How does a small binder grip a surface where greasy side chains sit among charged and polar ones? That is the problem posed by this site on an N-acetyltransferase from Bacillota. Covering its hydrophobic groups can pay, provided that neighbouring polar groups are not buried without partners.

The target sequence: MNWEISRILDNQVGDFSSILMEATEWLRRTGKEMWTSEQVSVDSLLMVCAPEEMFLGYIDGVPAATMILQENDEIFWPDAPKGESLFLHKLSVRRRFAGTSLAVEMINWAKLKAKHDSKKFLRLDCAADRGKLCRFYEAQGFEKVREQVMFGTWPTAFYELATAY

The starting binder, a 120-residue nanobody: EVQLAESGGGLVEPGGSLRLSCAASGRGLTVLTMGWGRQAPGKQRELVATISPRGITNYVDSVKGRFTISRDNAKNTVYLQMNSLKPEDTAVYYCNAHFDTYSFPSLDSWGQGTQVTVSS

Computed backbone of the complex, before any changes:
């Protein structure tokens, strides 16, 4: 089993969206809604991020995982100094590749990119009431630095990992 | 947390023009997709124009070529230039802010609306 992680080609936003659509539907069916289907459509993704911020993970050449890596997060980290952080969003693995190490490998790749880009931190937010998800990020070395109810509704955990070394 | 303030509505003759403005304040303004919806009497509200943070625009067919959406990021303001107005454009026009909350369902905020009336 060979895995690879890379920035998408311009014509791969459809593959990226498809993986997120699968995750969105699975989470909705299991009562753990995270995104809407419209939110992860090709058109919506391109409205809020550029293709150079989108990354695919592959298993034996097959697109299997997503992540978005951005240098700013005005919603959850509005006070973060410019140039300080890399922000991870929309980490997802296709259901048929669930149970592999691909999610961990995506995070490891993001850690290396943050170091290569001379960032002090790799940062993310997630649902604070999703205990398994929070423990997953903590097992990757992230520290929870804040918990806050966002938008009056969403209990949100804020995680960071130092990458300056 | 986003507040939206519309202005610029009014009464205009068919074929005339109006420019609507919407000032946004609050958190996350740089990642907002801004837009305009309208609600005619007895109808449901419909989005008619949107503009992404990157400047990508979308329009419904009924206003293409007549309406132009634009944004001034320095002022956190979005505009709708409405030309060649028709009686069918009569509606309350609402400013919309839509944003990706990353780990949660996306959210929409709507303004209180401004009336546009097109009649002779």
């Amino acid at each position: 089993m060979n895995w690879e992680i890379s920035r998408i080609l311009d014509n791969q936003v459809g593959d990226f969206s498809s993986i997120l659509m699968e995750a969105t539907e699975w989470l909705r069916r299991t009562g753990k809604e995270m995104w809407t289907s419209e939110q992860v459509s090709v058109d919506s993704l391109l409205m809020v991020c550029a293709p150079e911020e989108m990354f695919l993970g592959y298993i034996d050449g097959v697109p299997a995982a997503t992540m978005i890596l951005q240098e700013n997060d005005e919603i959850f980290w509005p006070d973060a100094p410019k140039g300080e952080s890399l922000f991870l969003h929309k980490l997802s693995v296709r259901r048929r590749f669930a149970g592999t190490s691909l999610a961990v490998e995506m995070i490891n790749w993001a850690k290396l990119k943050a170091k290569h880009d001379s960032k002090k931190f790799l940062r993310l937010d997630c649902a604070a009431d999703r205990g398994k998800l929070c423990r997953f990020y903590e097992a990757q070395g992230f520290e929870k630095v804040r918990e806050q109810v966002m938008f009056g509704t969403w209990p949100t955990a804020f995680y960071e990992l130092a990458t300056a070394y | 947390e986003v507040q939206l303030a519309e202005s610029g509505g009014g009464l205009v003759e068919p074929g005339g023009s109006l420019r609507l403005s919407c000032a946004a304040s609050g958190r996350g303004l740089t990642v907002l997709t801004m837009g305009w919806g309208r609600q005619a009497p007895g109808k449901q509200r419909e989005l008619v124009a949107t503009i992404s943070p990157r400047g990508i625009t979308n329009y419904v067919d009924s206003v293409k070529g007549r309406f132009t959406i634009s944004r001034d990021n320095a002022k956190n303001t979005v505009y709708l230039q409405m030309n060649s107005l028709k009686p069918e454009d009569t509606a309350v026009y609402y400013c919309n802010a839509h944003f990706d909350t990353y780990s949660f369902p996306s959210l929409d905020s709507w303004g209180q609306g401004t009336q546009v009336t097109v009649s002779s």

Residues are numbered sequentially along each chain, not by an antibody scheme. All structures and binding outcomes here are computed, not measured. Each design mutates the template, the best binder so far, and is compared with it. Mutations are always in the nanobody, whose binding loops are CDR1, CDR2 and CDR3.

Problem: What does His98Tyr/Leu107Met do in CDR3?

Solution: Predicted affinity is lower, and the template stays. His98 has no stable contact, while Leu107 rests against target Phe151. The mutant cannot be placed reliably on the target, so neither the larger ring nor the more flexible chain can be singled out.

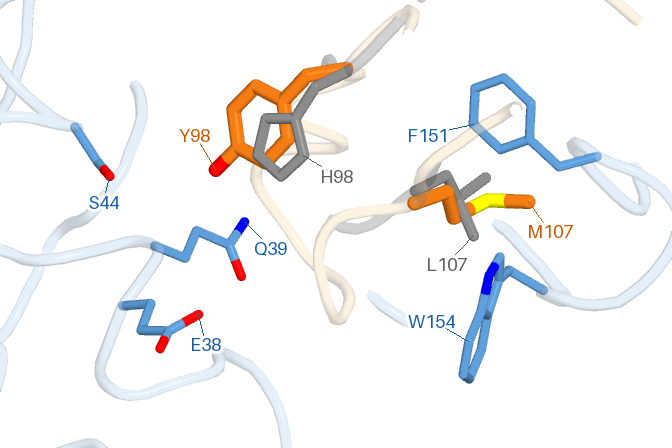
His98Tyr and Leu107Met near target Glu38, Gln39 and Phe151, with old side chains in gray, new ones in orange and target residues in blue. Dashes in these pictures mark polar contacts in a single prediction; the discussion ignores those that don't recur across predictions.

Problem: How does Ser52Asn/Phe99Trp/Thr101Arg/Ser106His fare across CDR2 and CDR3?

Solution: It is a poorer predicted binder and is dropped. In the template, Ser52 lies against target Met47, Phe99 and Thr101 against target Phe151, and Ser106 against target Gln39. Every replacement is larger, so crowding is plausible, but the modelled complex is too uncertain to show it.

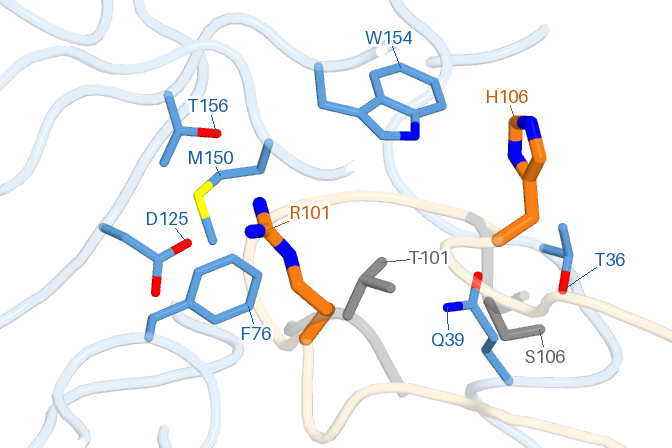
Thr101Arg and Ser106His near target Gln39, Phe76 and Trp154.

Problem: What happens with His98Lys/Phe99Leu in CDR3?

Solution: The pair is predicted to improve binding and becomes the template. Where histidine had no steady partner, the long, positive Lys98 forms a salt bridge with target Glu38. Leu99 keeps phenylalanine's contact with target Phe151 and adds Ile75, while the binder's Tyr102 gains a backbone hydrogen bond to target Lys90. Both charge pairing and a better hydrophobic fit may contribute.

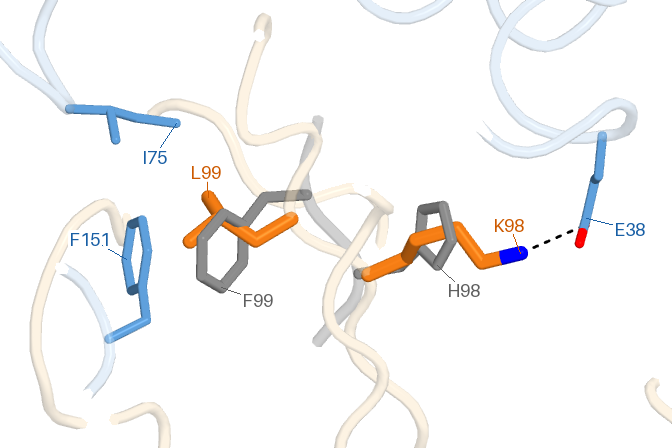
His98Lys and Phe99Leu with target Glu38, Ile75 and Phe151.

Problem: What comes of Thr50Met/Phe104Glu, in CDR2 and CDR3?

Solution: Predicted affinity is much lower, so the template is unchanged. Thr50 only grazes target Met47, but Phe104 nestles among target Phe76, Ala127, Trp154 and Thr156. No dependable complex emerges for the mutant. Putting a carboxylate in that largely hydrophobic pocket is the likelier cost, since it must shed water to enter.

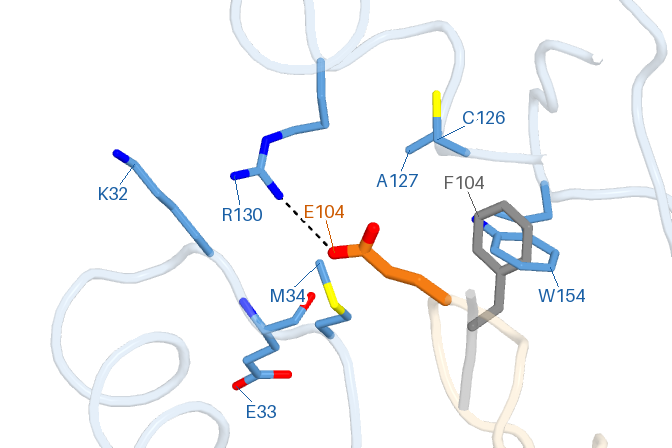
Phe104Glu near target Met34, Ala127 and Trp154.

Problem: How does Arg27His/Tyr102Asn, in CDR1 and CDR3, compare?

Solution: This is a far better predicted binder, and it takes over as template. Position 27 is marginal before and after. Tyr102 lay against target Ile75, Phe76 and His89. Asn102 gives up Ile75 and the backbone bond to Lys90, but hydrogen-bonds to target Asp73 and Asp125 and keeps the backbone bond to Trp35. A small amide seems to suit this polar recess, perhaps outweighing the lost bond between binder Asp100 and target Gln39.

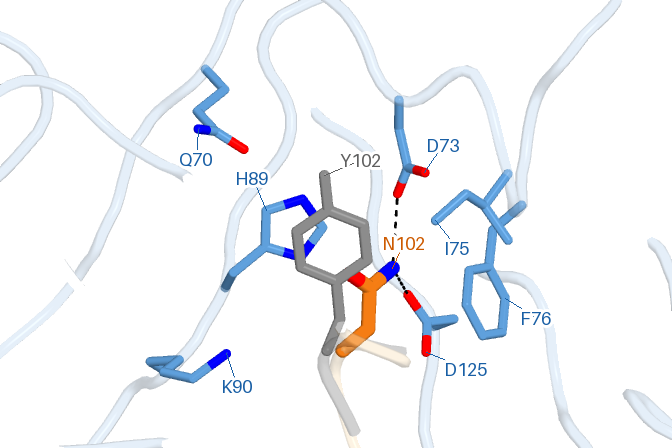
Tyr102Asn with target Asp73, Phe76, His89 and Asp125.

Problem: What is the effect of Val31Ile/Leu107Asn, in CDR1 and CDR3?

Solution: The combination is predicted to diminish binding and is set aside. Residue 31 keeps target Ile75 and trades Glu74 for Phe151, while residue 107 leaves Phe151 and merely brushes Trp154. Despite gains elsewhere, binder Thr30 loses its hydrogen bond to target Glu74, and binder Arg54 its bonds to the backbone of target Leu46 and Cys49. These losses may tip the balance.

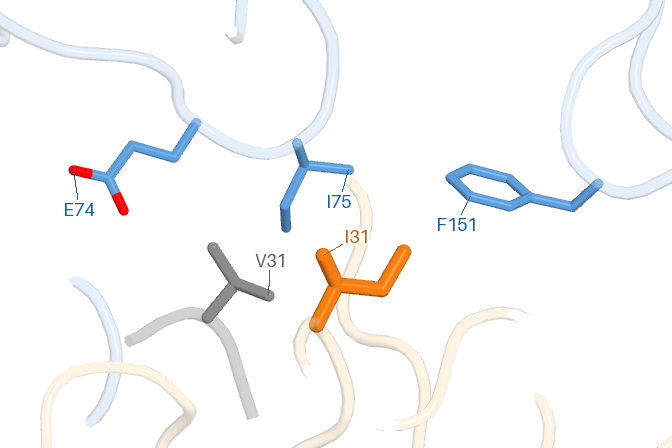
Val31Ile with target Glu74, Ile75 and Phe151.

Problem: What does Ser52Thr/Pro53Phe do in CDR2?

Solution: Predicted affinity is far lower, and the template stands. Ser52 touches target Met47 and hydrogen-bonds to its backbone; Thr52 does neither, although Phe53 now leans on Met47. CDR1 also shifts, with binder Val31 leaving target Glu74 and Ile75. The added bulk may unseat both loops.

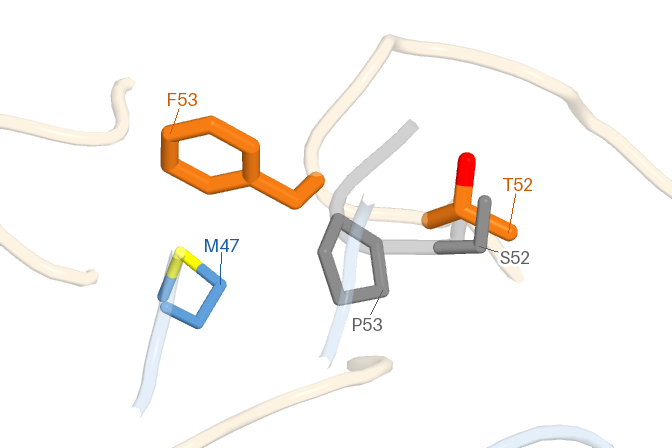
Ser52Thr and Pro53Phe beside target Met47, with the old binder overlaid on the new pose.

Problem: What follows from His27Arg/Gly28Thr/Pro53Tyr/Leu107Lys, spanning all three loops?

Solution: These mutations are predicted to boost binding, and all carry forward. Proline scarcely reached the target, whereas Tyr53 spreads over target Val48, Glu74 and Ile75. Its neighbour Arg54 gains a salt bridge to target Glu74 and hydrogen bonds to the backbone of Val48 and Asn72, though binder Thr30 and Val31 let go of Glu74. Arg27 settles against target Phe151, Lys107 leaves it, and Thr28 has no steady contact. The reorganized CDR2 is a plausible source of the gain, though no mutation is isolated.

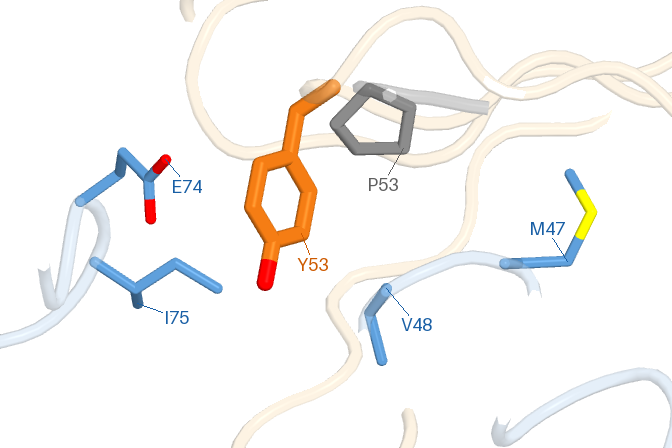
Pro53Tyr with target Met47, Val48, Glu74 and Ile75.

Problem: How does Ser52Ala/Ile56Val/Ser103Tyr, in CDR2 and CDR3, turn out?

Solution: It is a much poorer predicted binder, with no trustworthy placement, and is discarded. Ala52 lacks the hydroxyl that can bond to the backbone of target Met47, and Val56 offers that residue less surface. Ser103 hydrogen-bonds to both the side chain and backbone of target Asp125, a close fit that tyrosine probably cannot reproduce.

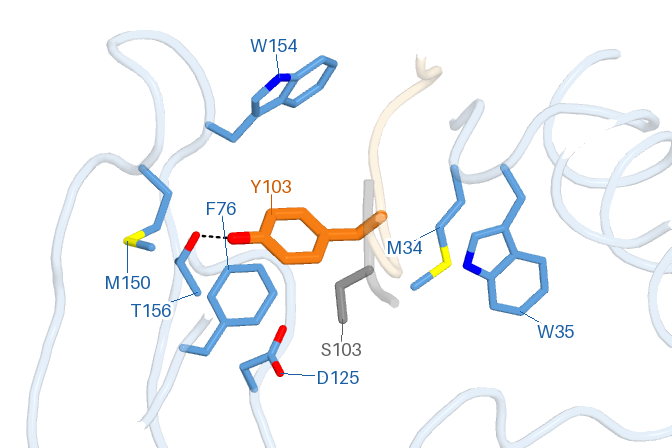
Ser103Tyr near target Trp35, Phe76 and Asp125.

Problem: What about Tyr53Pro/Thr57Phe in CDR2?

Solution: Predicted affinity is lower, so Tyr53 and Thr57 stay. Proline gives up tyrosine's contacts with target Val48, Glu74 and Ile75, and binder Arg54 loses its links to target Asn72 and Glu74. Residue 57 only skims target Met47 either way, which points to the missing tyrosine as the main cost.

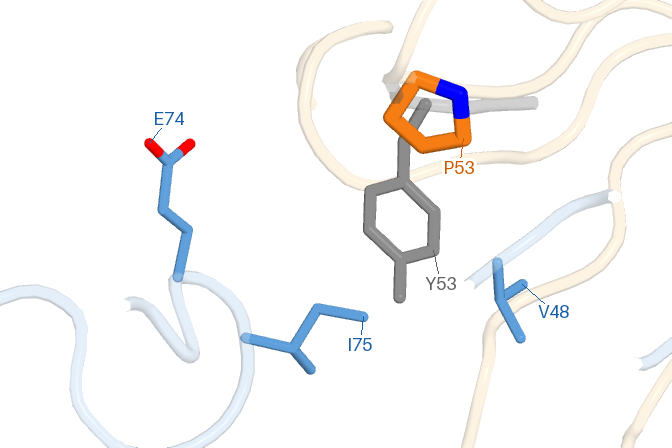
Tyr53Pro with target Val48, Glu74 and Ile75.

Problem: What does Ile51Thr/Phe104Leu change, in CDR2 and CDR3?

Solution: The pair is predicted to impair binding severely and is not kept. Position 51 remains peripheral. Leu104 still meets target Phe76 and Trp154 and adds Phe151, but loses Ala127, Thr156 and the backbone bond to Met34. Binder Arg54 also releases target Asn72 and Glu74. Hydrophobicity alone seems insufficient at 104, where a flat ring may fill the pocket better.

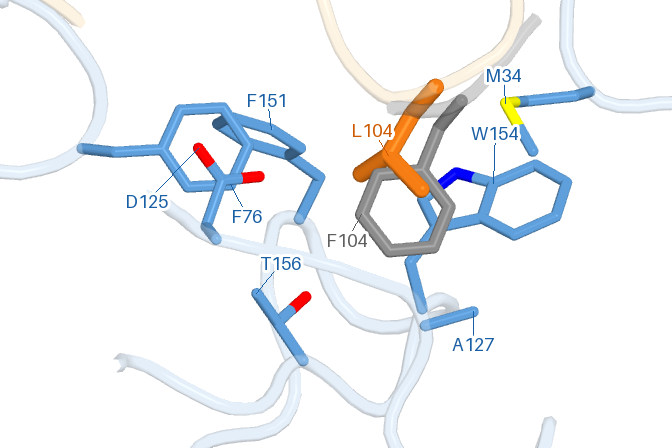
Phe104Leu with target Met34, Phe76, Ala127, Trp154 and Thr156.

Problem: How does Arg27Ser/Thr33Tyr fare in CDR1?

Solution: Predicted affinity is much lower, and the template holds. Ser27 loses arginine's contact with target Phe151. Tyr33 presses on target Met47 and Val48, which threonine barely reached, and binder Asp100 gains a salt bridge to target Lys90. However, binder Tyr53 loses target Val48, and Arg54 loses target Asn72 and Glu74, suggesting that the new ring displaces CDR2.

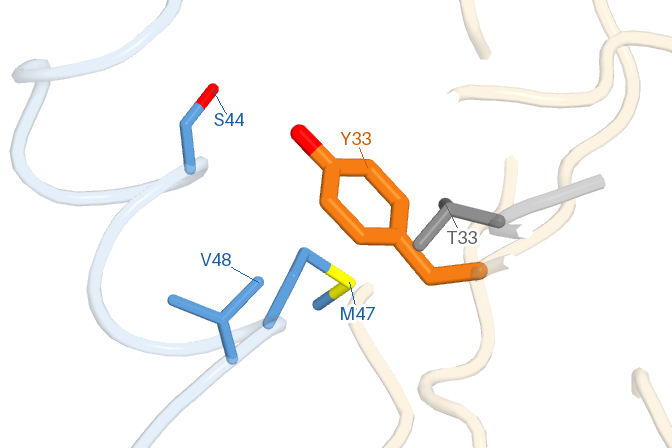
Thr33Tyr with target Ser44, Met47 and Val48.

Problem: What results from Ser52Thr/Ser103Phe/Phe104Tyr/Pro105Val, in CDR2 and CDR3?

Solution: The result is a far poorer predicted binder, which is dropped. In the template, Ser52 bonds to target Met47, Ser103 to target Asp125, Phe104 fills its pocket, and Pro105 rests on target Glu33 and Met34. With so much altered and no credible complex, the individual costs cannot be separated.

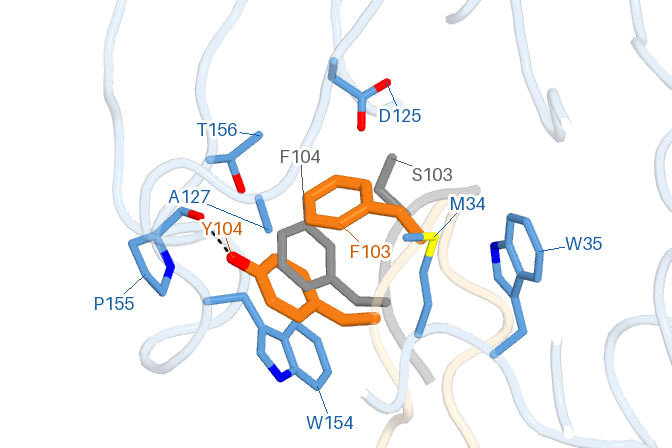
Ser103Phe and Phe104Tyr near target Met34, Asp125 and Trp154.

Problem: What does Arg27Ser/Ser103Pro/Ser106Asn do, in CDR1 and CDR3?

Solution: It is predicted to diminish binding sharply and goes no further. The mutations replace residues touching target Phe151, Asp125 and Gln39, respectively, and leave the binding mode unresolved. Proline has neither a hydroxyl nor a backbone NH, so it cannot donate Ser103's hydrogen bonds to target Asp125.

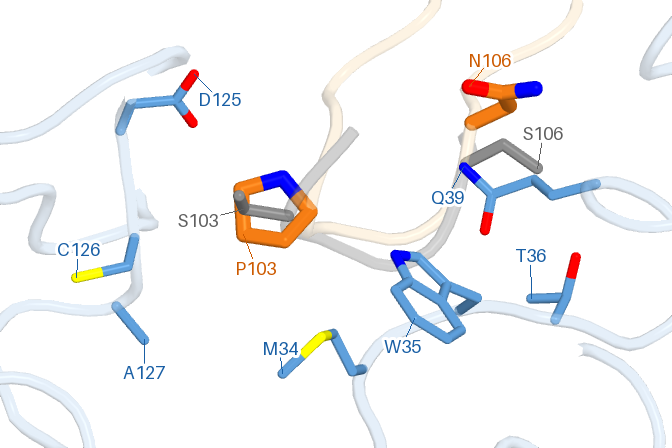
Ser103Pro and Ser106Asn near target Gln39, Asp125 and Cys126.

Problem: How does Val31Ile/Lys98Gly/Ser103Pro, in CDR1 and CDR3, compare?

Solution: Predicted affinity is far lower, leaving the template in place. The mutant's position is uncertain, so whether Ile31 keeps valine's contact with target Ile75 is unknown. Gly98 cannot form the salt bridge to target Glu38, and Pro103 removes the hydrogen-bond donors for target Asp125. Either loss could be costly.

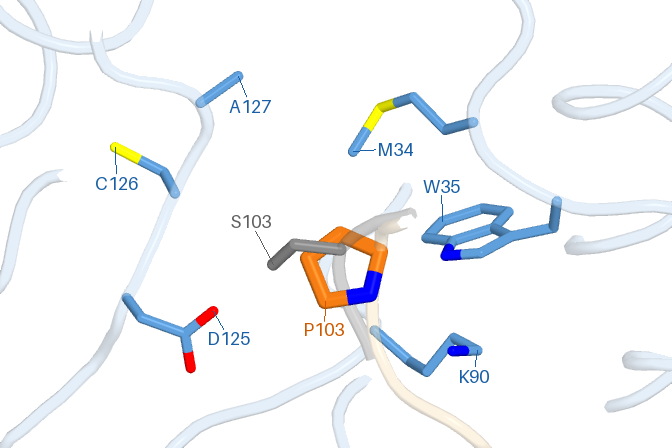
Ser103Pro near target Trp35, Asp125 and Cys126.

Problem: What happens with Arg27Met/Thr30Ser/Val31Ile in CDR1?

Solution: Predicted affinity is higher, making this the new template. Met27 has less contact with target Phe151 than arginine did, and residue 30 stays at the fringe of target Glu74. Ile31 spans target Ile75 and Phe151, where valine reached only Ile75, and binder Leu99 and Thr101 also close on target Ile75. Fuller hydrophobic coverage may explain the gain, although Val31Ile's earlier appearances in poorer designs suggest that context matters.

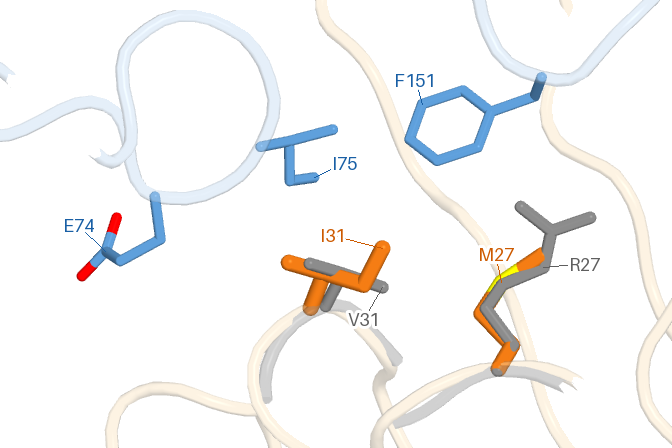
Arg27Met and Val31Ile with target Glu74, Ile75 and Phe151.

Problem: What comes of Ser30Thr/Ile31Val/Tyr53Pro/Asn102Tyr, across all three loops?

Solution: These reversions are predicted to impair binding greatly and are not adopted. Thr30 regains its hydrogen bond to target Glu74, but Val31 loses target Phe151 and Pro53 keeps only target Val48. Binder Arg54 exchanges target Glu53, Asn72 and Glu74 for backbone bonds to Leu46 and Cys49. Tyr102 adds packing and a bond to target Gln70, but forfeits the hydrogen bonds Asn102 makes to target His89 and Lys90 in this template. The cost is probably shared.

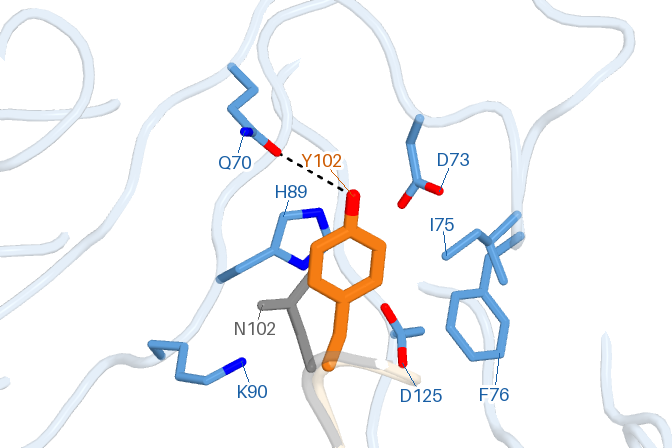
Asn102Tyr with target Gln70, Phe76, His89 and Lys90.

The best design overall is the template established by Arg27Met/Thr30Ser/Val31Ile. It is a far better predicted binder than the start, with a confidently modelled interface.

Its sequence: EVQLAESGGGLVEPGGSLRLSCAASGMTLSILTMGWGRQAPGKQRELVATISYRGITNYVDSVKGRFTISRDNAKNTVYLQMNSLKPEDTAVYYCNAKLDTNSFPSKDSWGQGTQVTVSS

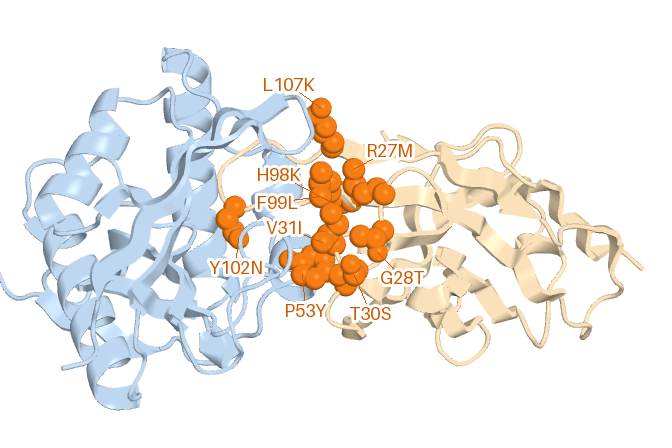
The final complex, with the target in pale blue, the binder in pale orange and side chains that differ from the start as orange spheres.

So what does this target want? The predictions favor a CDR3 that matches each patch closely: Phe104 in the pocket of target Phe76, Ala127, Trp154 and Thr156, a small hydrogen-bond donor, Ser103, at target Asp125, and a compact amide, Asn102, beside target His89 and Lys90. Positive Lys98 pairs with target Glu38, while binder Asp100, Thr101 and Ser106 hydrogen-bond to target Gln39.

Around that core, they favor aliphatic Ile31 and Leu99 over target Ile75 and Phe151. In CDR2, small Ser52 bonds to the backbone of target Met47, aromatic Tyr53 covers target Val48, Glu74 and Ile75, and Arg54 pairs with target Glu53 and Glu74.

The predictions disfavor charge or a smaller side chain at 104, rings or proline at 103, replacing Ser52, and bulk at 33. Because these mutations all came in combinations, each preference is an inference, but a pattern recurs: a new contact seldom pays when it comes at the expense of established ones.